Engineer: The target is a VRR-NUC domain-containing protein: MTPAALLRLMTRPFLAPTLKLGPEDRICIEFANRLRAWTLEGRPVAVWSHIGNEIGGGTKNANIRYAIAKALGMITGASDYVFLWPGGSAALEAKAPKGVQTAGQTDFEAWCTARGVPYRIMRSADEGEAILREMGVLK

The starting design is an 88-residue minibinder: SYNFKSIEEVLEALLEGAENGESSDELAEILQDGLPFIAEAIAKGPENPYLAAALIFITQLIISDDFSEEDRELVRDAVREQIELLRQ

Predicted starting complex, target first:
Amino acid sequence: MTPAALLRLMTRPFLAPTLKLGPEDRICIEFANRLRAWTLEGRPVAVWSHIGNEIGGGTKNANIRYAIAKALGMITGASDYVFLWPGGSAALEAKAPKGVQTAGQTDFEAWCTARGVPYRIMRSADEGEAILREMGVLK
Amino acid sequence: SYNFKSIEEVLEALLEGAENGESSDELAEILQDGLPFIAEAIAKGPENPYLAAALIFITQLIISDDFSEEDRELVRDAVREQIELLRQ
């Protein structure tokens, strides 16, 4: 059972940036809202975190941000979402409907494959939901 | 600056800082000093998923631009919870 304060962290409302919402940001916001709702309903069998983009921070504490991203790369890589359970993990990357992976994202996918970490791409919140069900993360 | 010997010591310092109303900058100094232990725990996430997830959220919350008193209280509660879990 997810510890109560961790559950509060996982379900904390996301405050979207008002200035620069691209297609991928909209997918991430909608998916995060669904993920929080599912978490309150007890449906995910994994704990999850959203990496980096929701918090801001500019250059302040960049060394801390970098160290966290590097540490996440050893379990999931620096994708948009990480899912963790006993003995396993997975990465889920959001892309605009016609978006193409960057060379860095392709390298990250290869890194996941080499370590046996599932790496998936979602191009809508509906697709993200289907992927989580396929993986057995969402019941 | 601290010379931490374990992730539990890092969590204890964070708990004390949060309980004492320390600013995000002061809490971030604790994160900086504890960073090798934090990074190790996150990298070993599948071994202790609750701790890894909590540390990811706690760290990002502390270094955010809009760290609030409500956020400090959540850090306090989450850190306390993880300390209790480590001692079980």

Where does it sit?

Analyst: Binder helix 2 follows the target helix bearing I64 and I68, helix 3 crosses the strand around target W48, and helix 4 meets the target's N-terminal helix. All structures and outcomes here are computed, not measured.

Engineer: What about A39V, in helix 2, where alanine grazes target A71?

Analyst: Predicted binding is unchanged, so the starting design stays. Valine reaches target I75, while polar contacts shift elsewhere along the helix.

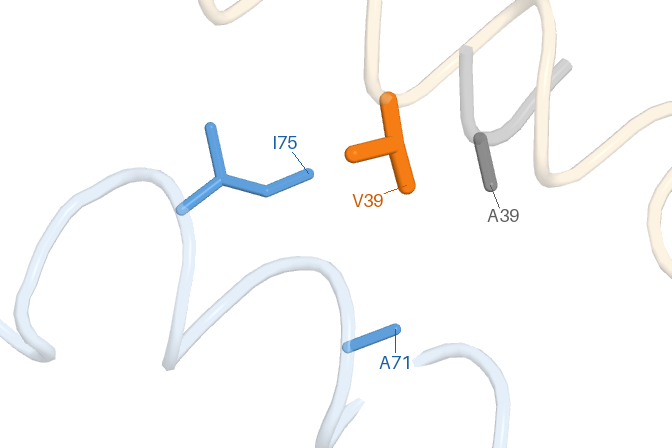
A39V near target A71 and I75, with the old side chain gray, the new one orange and target residues blue. Only one of the repeated predictions is pictured each time, with dashes for its possible hydrogen bonds; the text counts only contacts that most of the models share.

Engineer: Now A28V, L35I and A53I together. Binder A28 skims target N61 and I64, L35 lies against target I64 and A67, and A53, in helix 3, meets target L6 and V47.

Analyst: This is predicted to improve binding and becomes the best design so far. V28 rests on target N61, I35 keeps leucine's partners, and I53 adds target W48, S49 and L84. Fuller hydrophobic packing may help, but no edit can be credited alone.

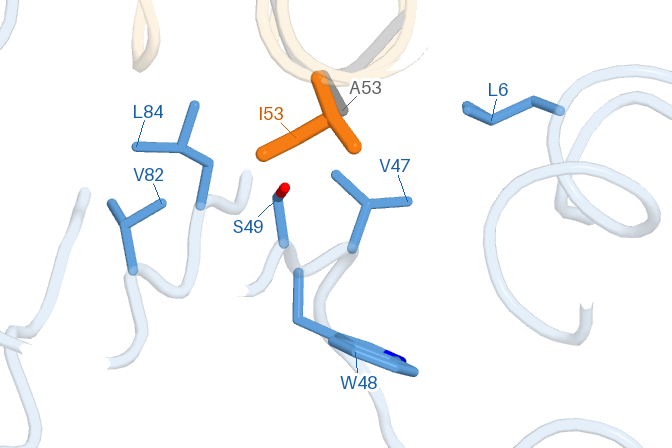
A53I among target L6, V47, W48, S49, V82 and L84.

Engineer: And A43F? This helix 2 alanine hardly reaches target A71.

Analyst: The prediction holds level, and the edit is dropped. The ring settles against target A71 without evident benefit.

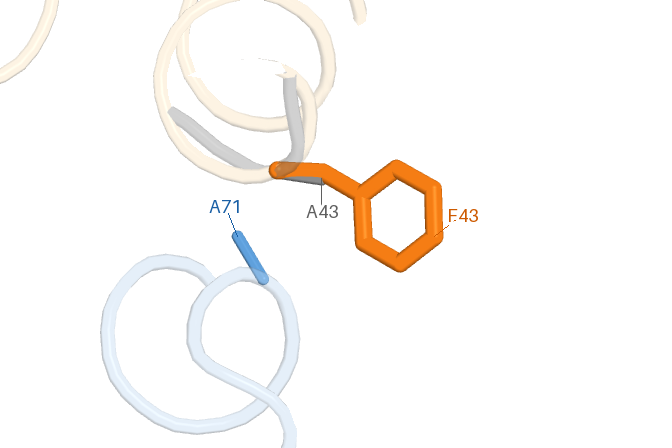
A43F beside target A71.

Engineer: Take P46E, Q60N and L85N. Binder P46 lies against target G87 and G88, with a backbone hydrogen bond to G87. Q60 hydrogen-bonds to the target's H50 backbone, and L85 touches target P3.

Analyst: Together they are predicted to impair binding severely, leaving no reliable placement. Losing proline's rigidity or glutamine's reach could matter, but the causes are entangled.

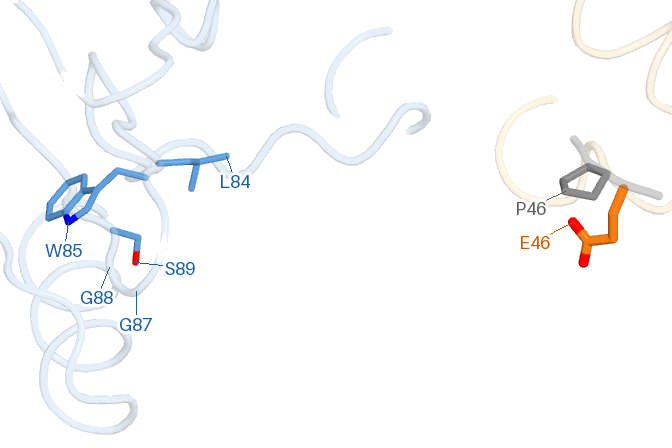
P46E near target L84, W85, G87, G88 and S89.

Engineer: What of E81I? This helix 4 glutamate touches target P3 and A5 and hydrogen-bonds to the backbone of A4, A5 and L6.

Analyst: It is predicted to impair binding greatly, and the pose becomes uncertain. Glutamate probably caps the target helix, accepting hydrogen bonds from its exposed amides, which isoleucine cannot do.

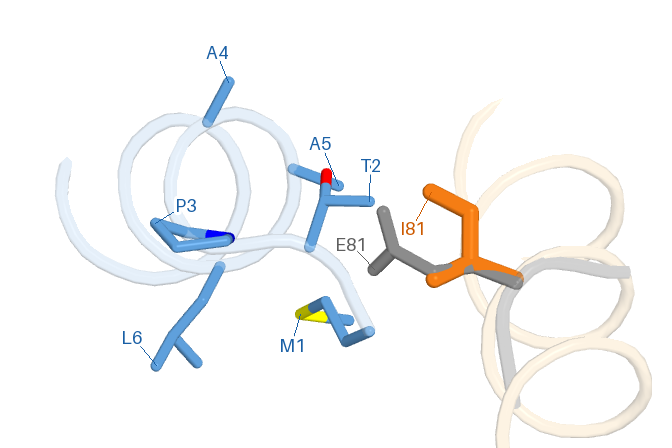
E81I at target residues M1 through L6.

Engineer: And L85N alone, replacing the helix 4 leucine against target P3?

Analyst: That is predicted to improve binding, and it joins the best design so far. Asparagine only brushes target P3, so contacts don't explain the gain. The earlier triple's loss likely involved P46E or Q60N.

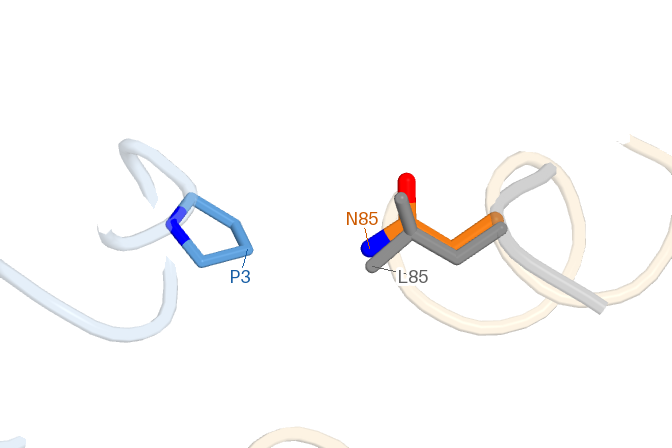
L85N beside target P3.

Engineer: Next is Y50M, in helix 3. Tyrosine covers target M1, T2, P3, L6 and V47 and hydrogen-bonds to the M1 backbone.

Analyst: The edit is predicted to impair binding. Methionine keeps only target P3 and L6, so the lost coverage or hydrogen bond may be responsible.

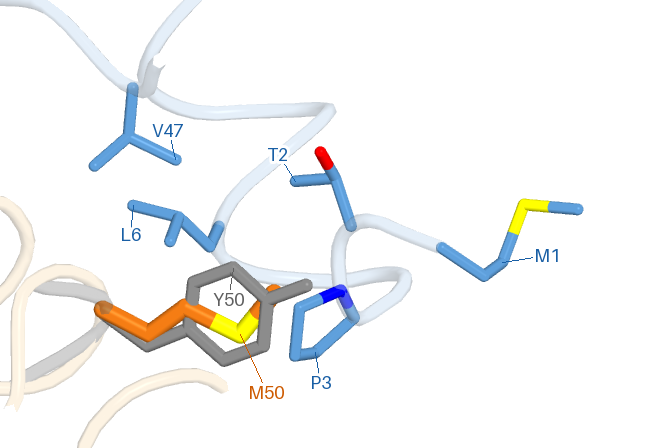
Y50M with target M1, T2, P3, L6 and V47.

Engineer: How about A54I, where a helix 3 alanine lightly contacts target L6 and L9?

Analyst: It is predicted to impair binding sharply, with no dependable pose. There may be too little room for a branched side chain.

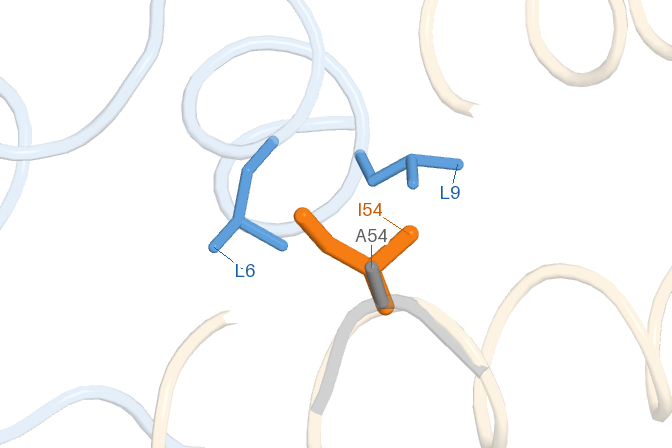
A54I laid onto the earlier design's pose, near target L6 and L9.

Engineer: And Q60Y? This helix 3 glutamine now hydrogen-bonds to the backbone of target H50 and G52.

Analyst: Again the edit is predicted to impair binding heavily, and placement is uncertain. A rigid ring probably cannot reproduce the bonds made by glutamine's amide.

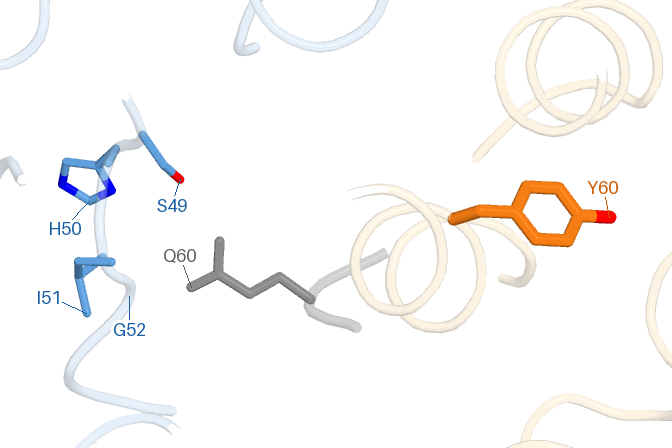
Q60Y laid onto the earlier design's pose, near target S49, H50, I51 and G52.

Engineer: What about F57H, in helix 3? Phenylalanine sits against target L9, M10 and S49.

Analyst: Histidine is predicted to improve binding and is carried forward. It keeps those partners and hydrogen-bonds to the target's W48 backbone, apparently satisfying a polar group while preserving ring packing.

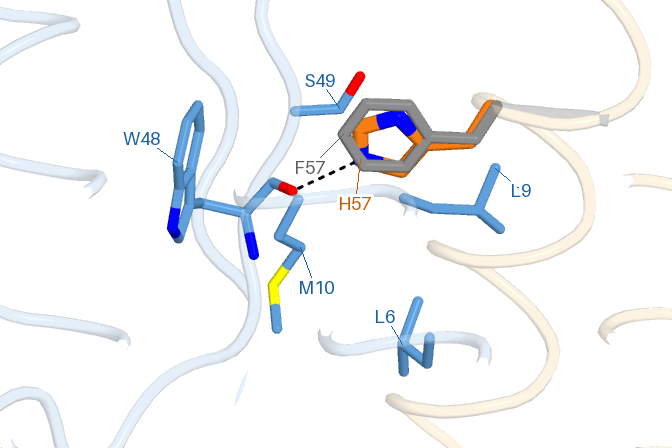
F57H among target L6, L9, M10, W48 and S49.

Engineer: Then Q32Y, where a helix 2 glutamine leans on target I64?

Analyst: This is predicted to improve binding, giving a new best design so far. Tyrosine spans target I64 and I68, plausibly burying more hydrophobic surface. Binder S24 also gains a hydrogen bond to target R65, and binder D25 switches its salt bridge there from K60.

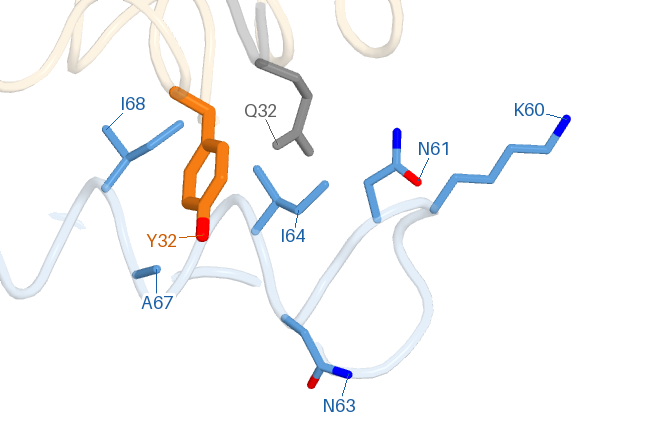
Q32Y near target K60, N61, N63, I64, A67 and I68.

Engineer: Consider D25E, I56P and E81K. Binder D25 touches target K60 and pairs with R65, I56 contacts target S49, L72 and T76, and E81 bonds to the start of the target's first helix.

Analyst: The set is predicted to impair binding drastically, without a trustworthy pose. Proline may disrupt helix 3, and lysine cannot accept glutamate's hydrogen bonds, though neither is isolated here.

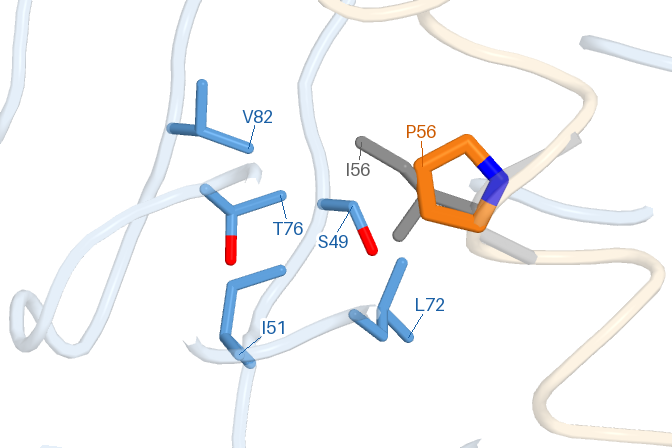
I56P laid onto the earlier design's pose, near target S49, I51, L72, T76 and V82.

Engineer: And A43V, with that alanine now just skimming target I75?

Analyst: Predicted binding stays level, so alanine remains. Valine is equally marginal against target I75, suggesting a peripheral position.

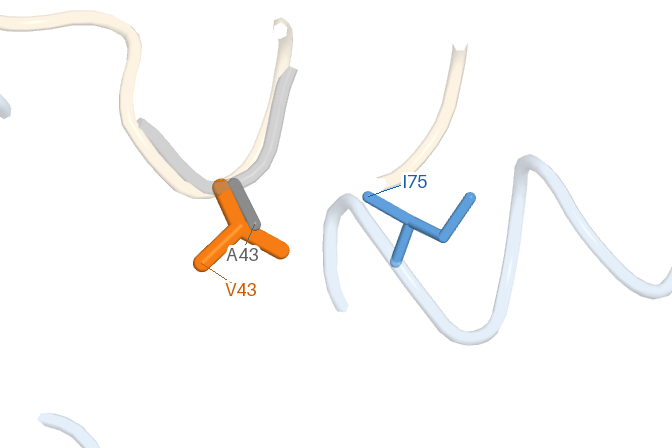
A43V beside target I75.

Engineer: What about Y50F? Tyrosine still covers the target's N-terminus and V47, bonding to the M1 backbone.

Analyst: No real change is predicted, and tyrosine stays. Phenylalanine keeps the packing without the hydrogen bond. Given methionine's result, the ring seems to matter more than the hydroxyl.

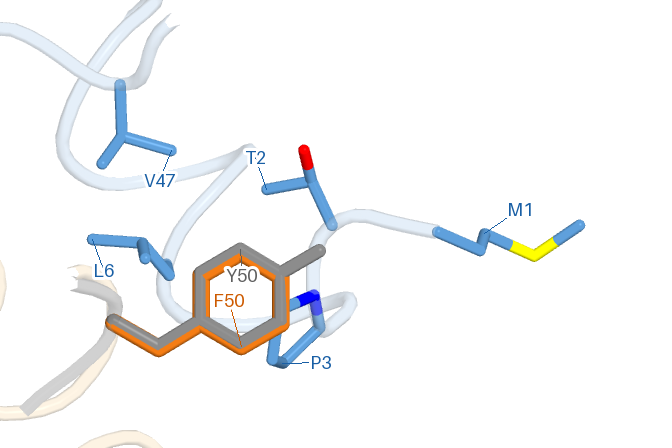
Y50F with target M1, T2, P3, L6 and V47.

Engineer: Now A43E, P46R and Q60Y. Binder A43 grazes target I75, and P46 meets target L84, G87 and G88. Q60 bonds to the target's H50 and G52 backbone and touches N53 and L72.

Analyst: They are predicted to impair binding markedly. E43 finds no stable partner, R46 trades the backbone bond to target G87 for a hydrogen bond to S89, and Y60 retains only target G52. Q60Y was damaging alone and may account for much of this.

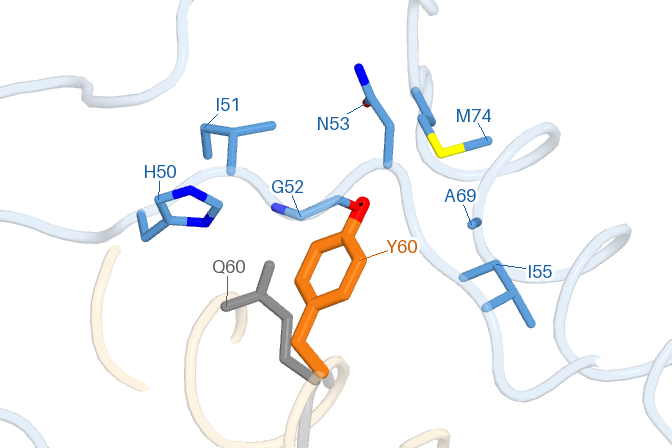
Q60Y near target H50, I51, G52, N53, I55, A69 and M74.

Engineer: And I35F, where the helix 2 isoleucine now rests on target I68 and A71?

Analyst: The prediction is about the same, so isoleucine stays. The ring adds target I75, but binder I56 loses target T76, perhaps offsetting that.

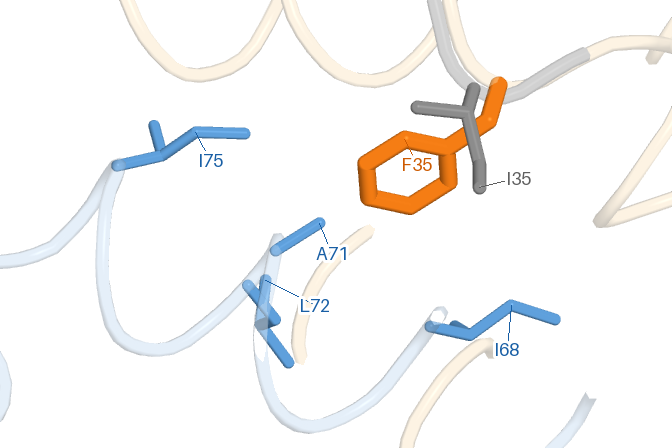
I35F along target I68, A71, L72 and I75.

Engineer: What of I53V? Isoleucine now contacts target V47, W48 and L84.

Analyst: Predicted binding hardly moves, and the edit isn't kept. Valine reaches the same residues, so the extra carbon appears dispensable.

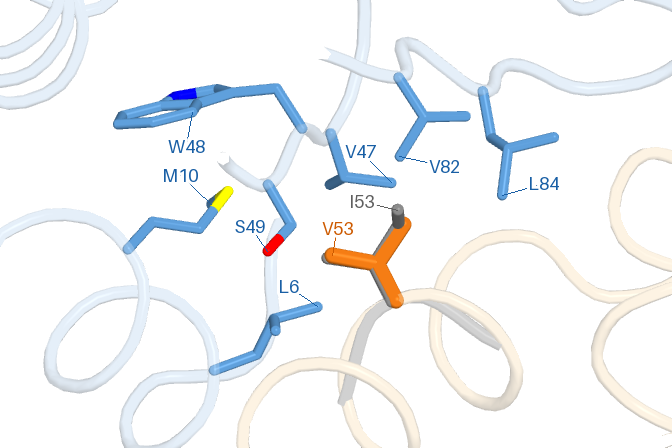
I53V among target L6, M10, V47, W48, S49, V82 and L84.

Engineer: And P49K? This helix 3 proline nestles against target L84, W85 and P86.

Analyst: It is predicted to impair binding substantially. Lysine keeps those partners and adds target V47, but binder A39 and I42 lose target I75. Proline's compact, rigid shape may position the helices, and a charge may suit this nonpolar patch poorly.

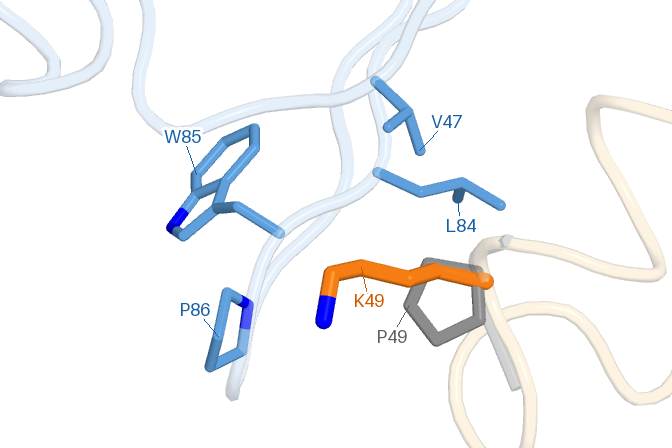
P49K against target V47, L84, W85 and P86.

Engineer: Which design is best overall?

Analyst: The one carrying A28V, Q32Y, L35I, A53I, F57H and L85N, predicted to bind far better than the start, with a confidently modelled interface: SYNFKSIEEVLEALLEGAENGESSDELVEILYDGIPFIAEAIAKGPENPYLAIALIHITQLIISDDFSEEDRELVRDAVREQIENLRQ

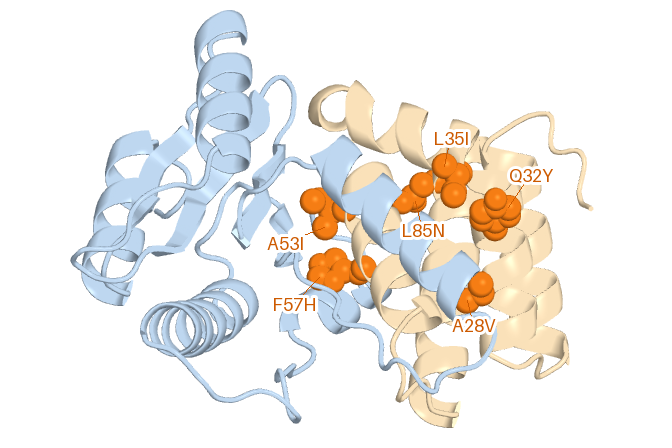
The final complex, with the target pale blue, the binder pale orange and side chains differing from the start as orange spheres.

Engineer: So what does this target want from a binder?

Analyst: The predictions favor hydrogen bonds to its backbone, surrounded by fitted hydrophobic packing. The binder's polar anchors are glutamate at 81 for the target's first helix, glutamine at 60 for target H50 and G52, and histidine at 57 for target W48.

For packing, they favor an aromatic ring at binder position 50, tyrosine at 32, isoleucine or valine at 53, proline at 49 and a small residue at 54. Position 35 tolerates isoleucine or phenylalanine, and 85 prefers asparagine to leucine. Binder P46, I56 and D25 were edited only in combinations, so their individual importance is uncertain. The modelled salt bridges from binder D71 and D77 to target R12 and R8 are untested.

Extra bulk at binder 39 or 43 brings no predicted gain. The edits to avoid are those that remove the bonds at 60 or 81, crowd 54, drop the ring at 50 or put lysine at 49.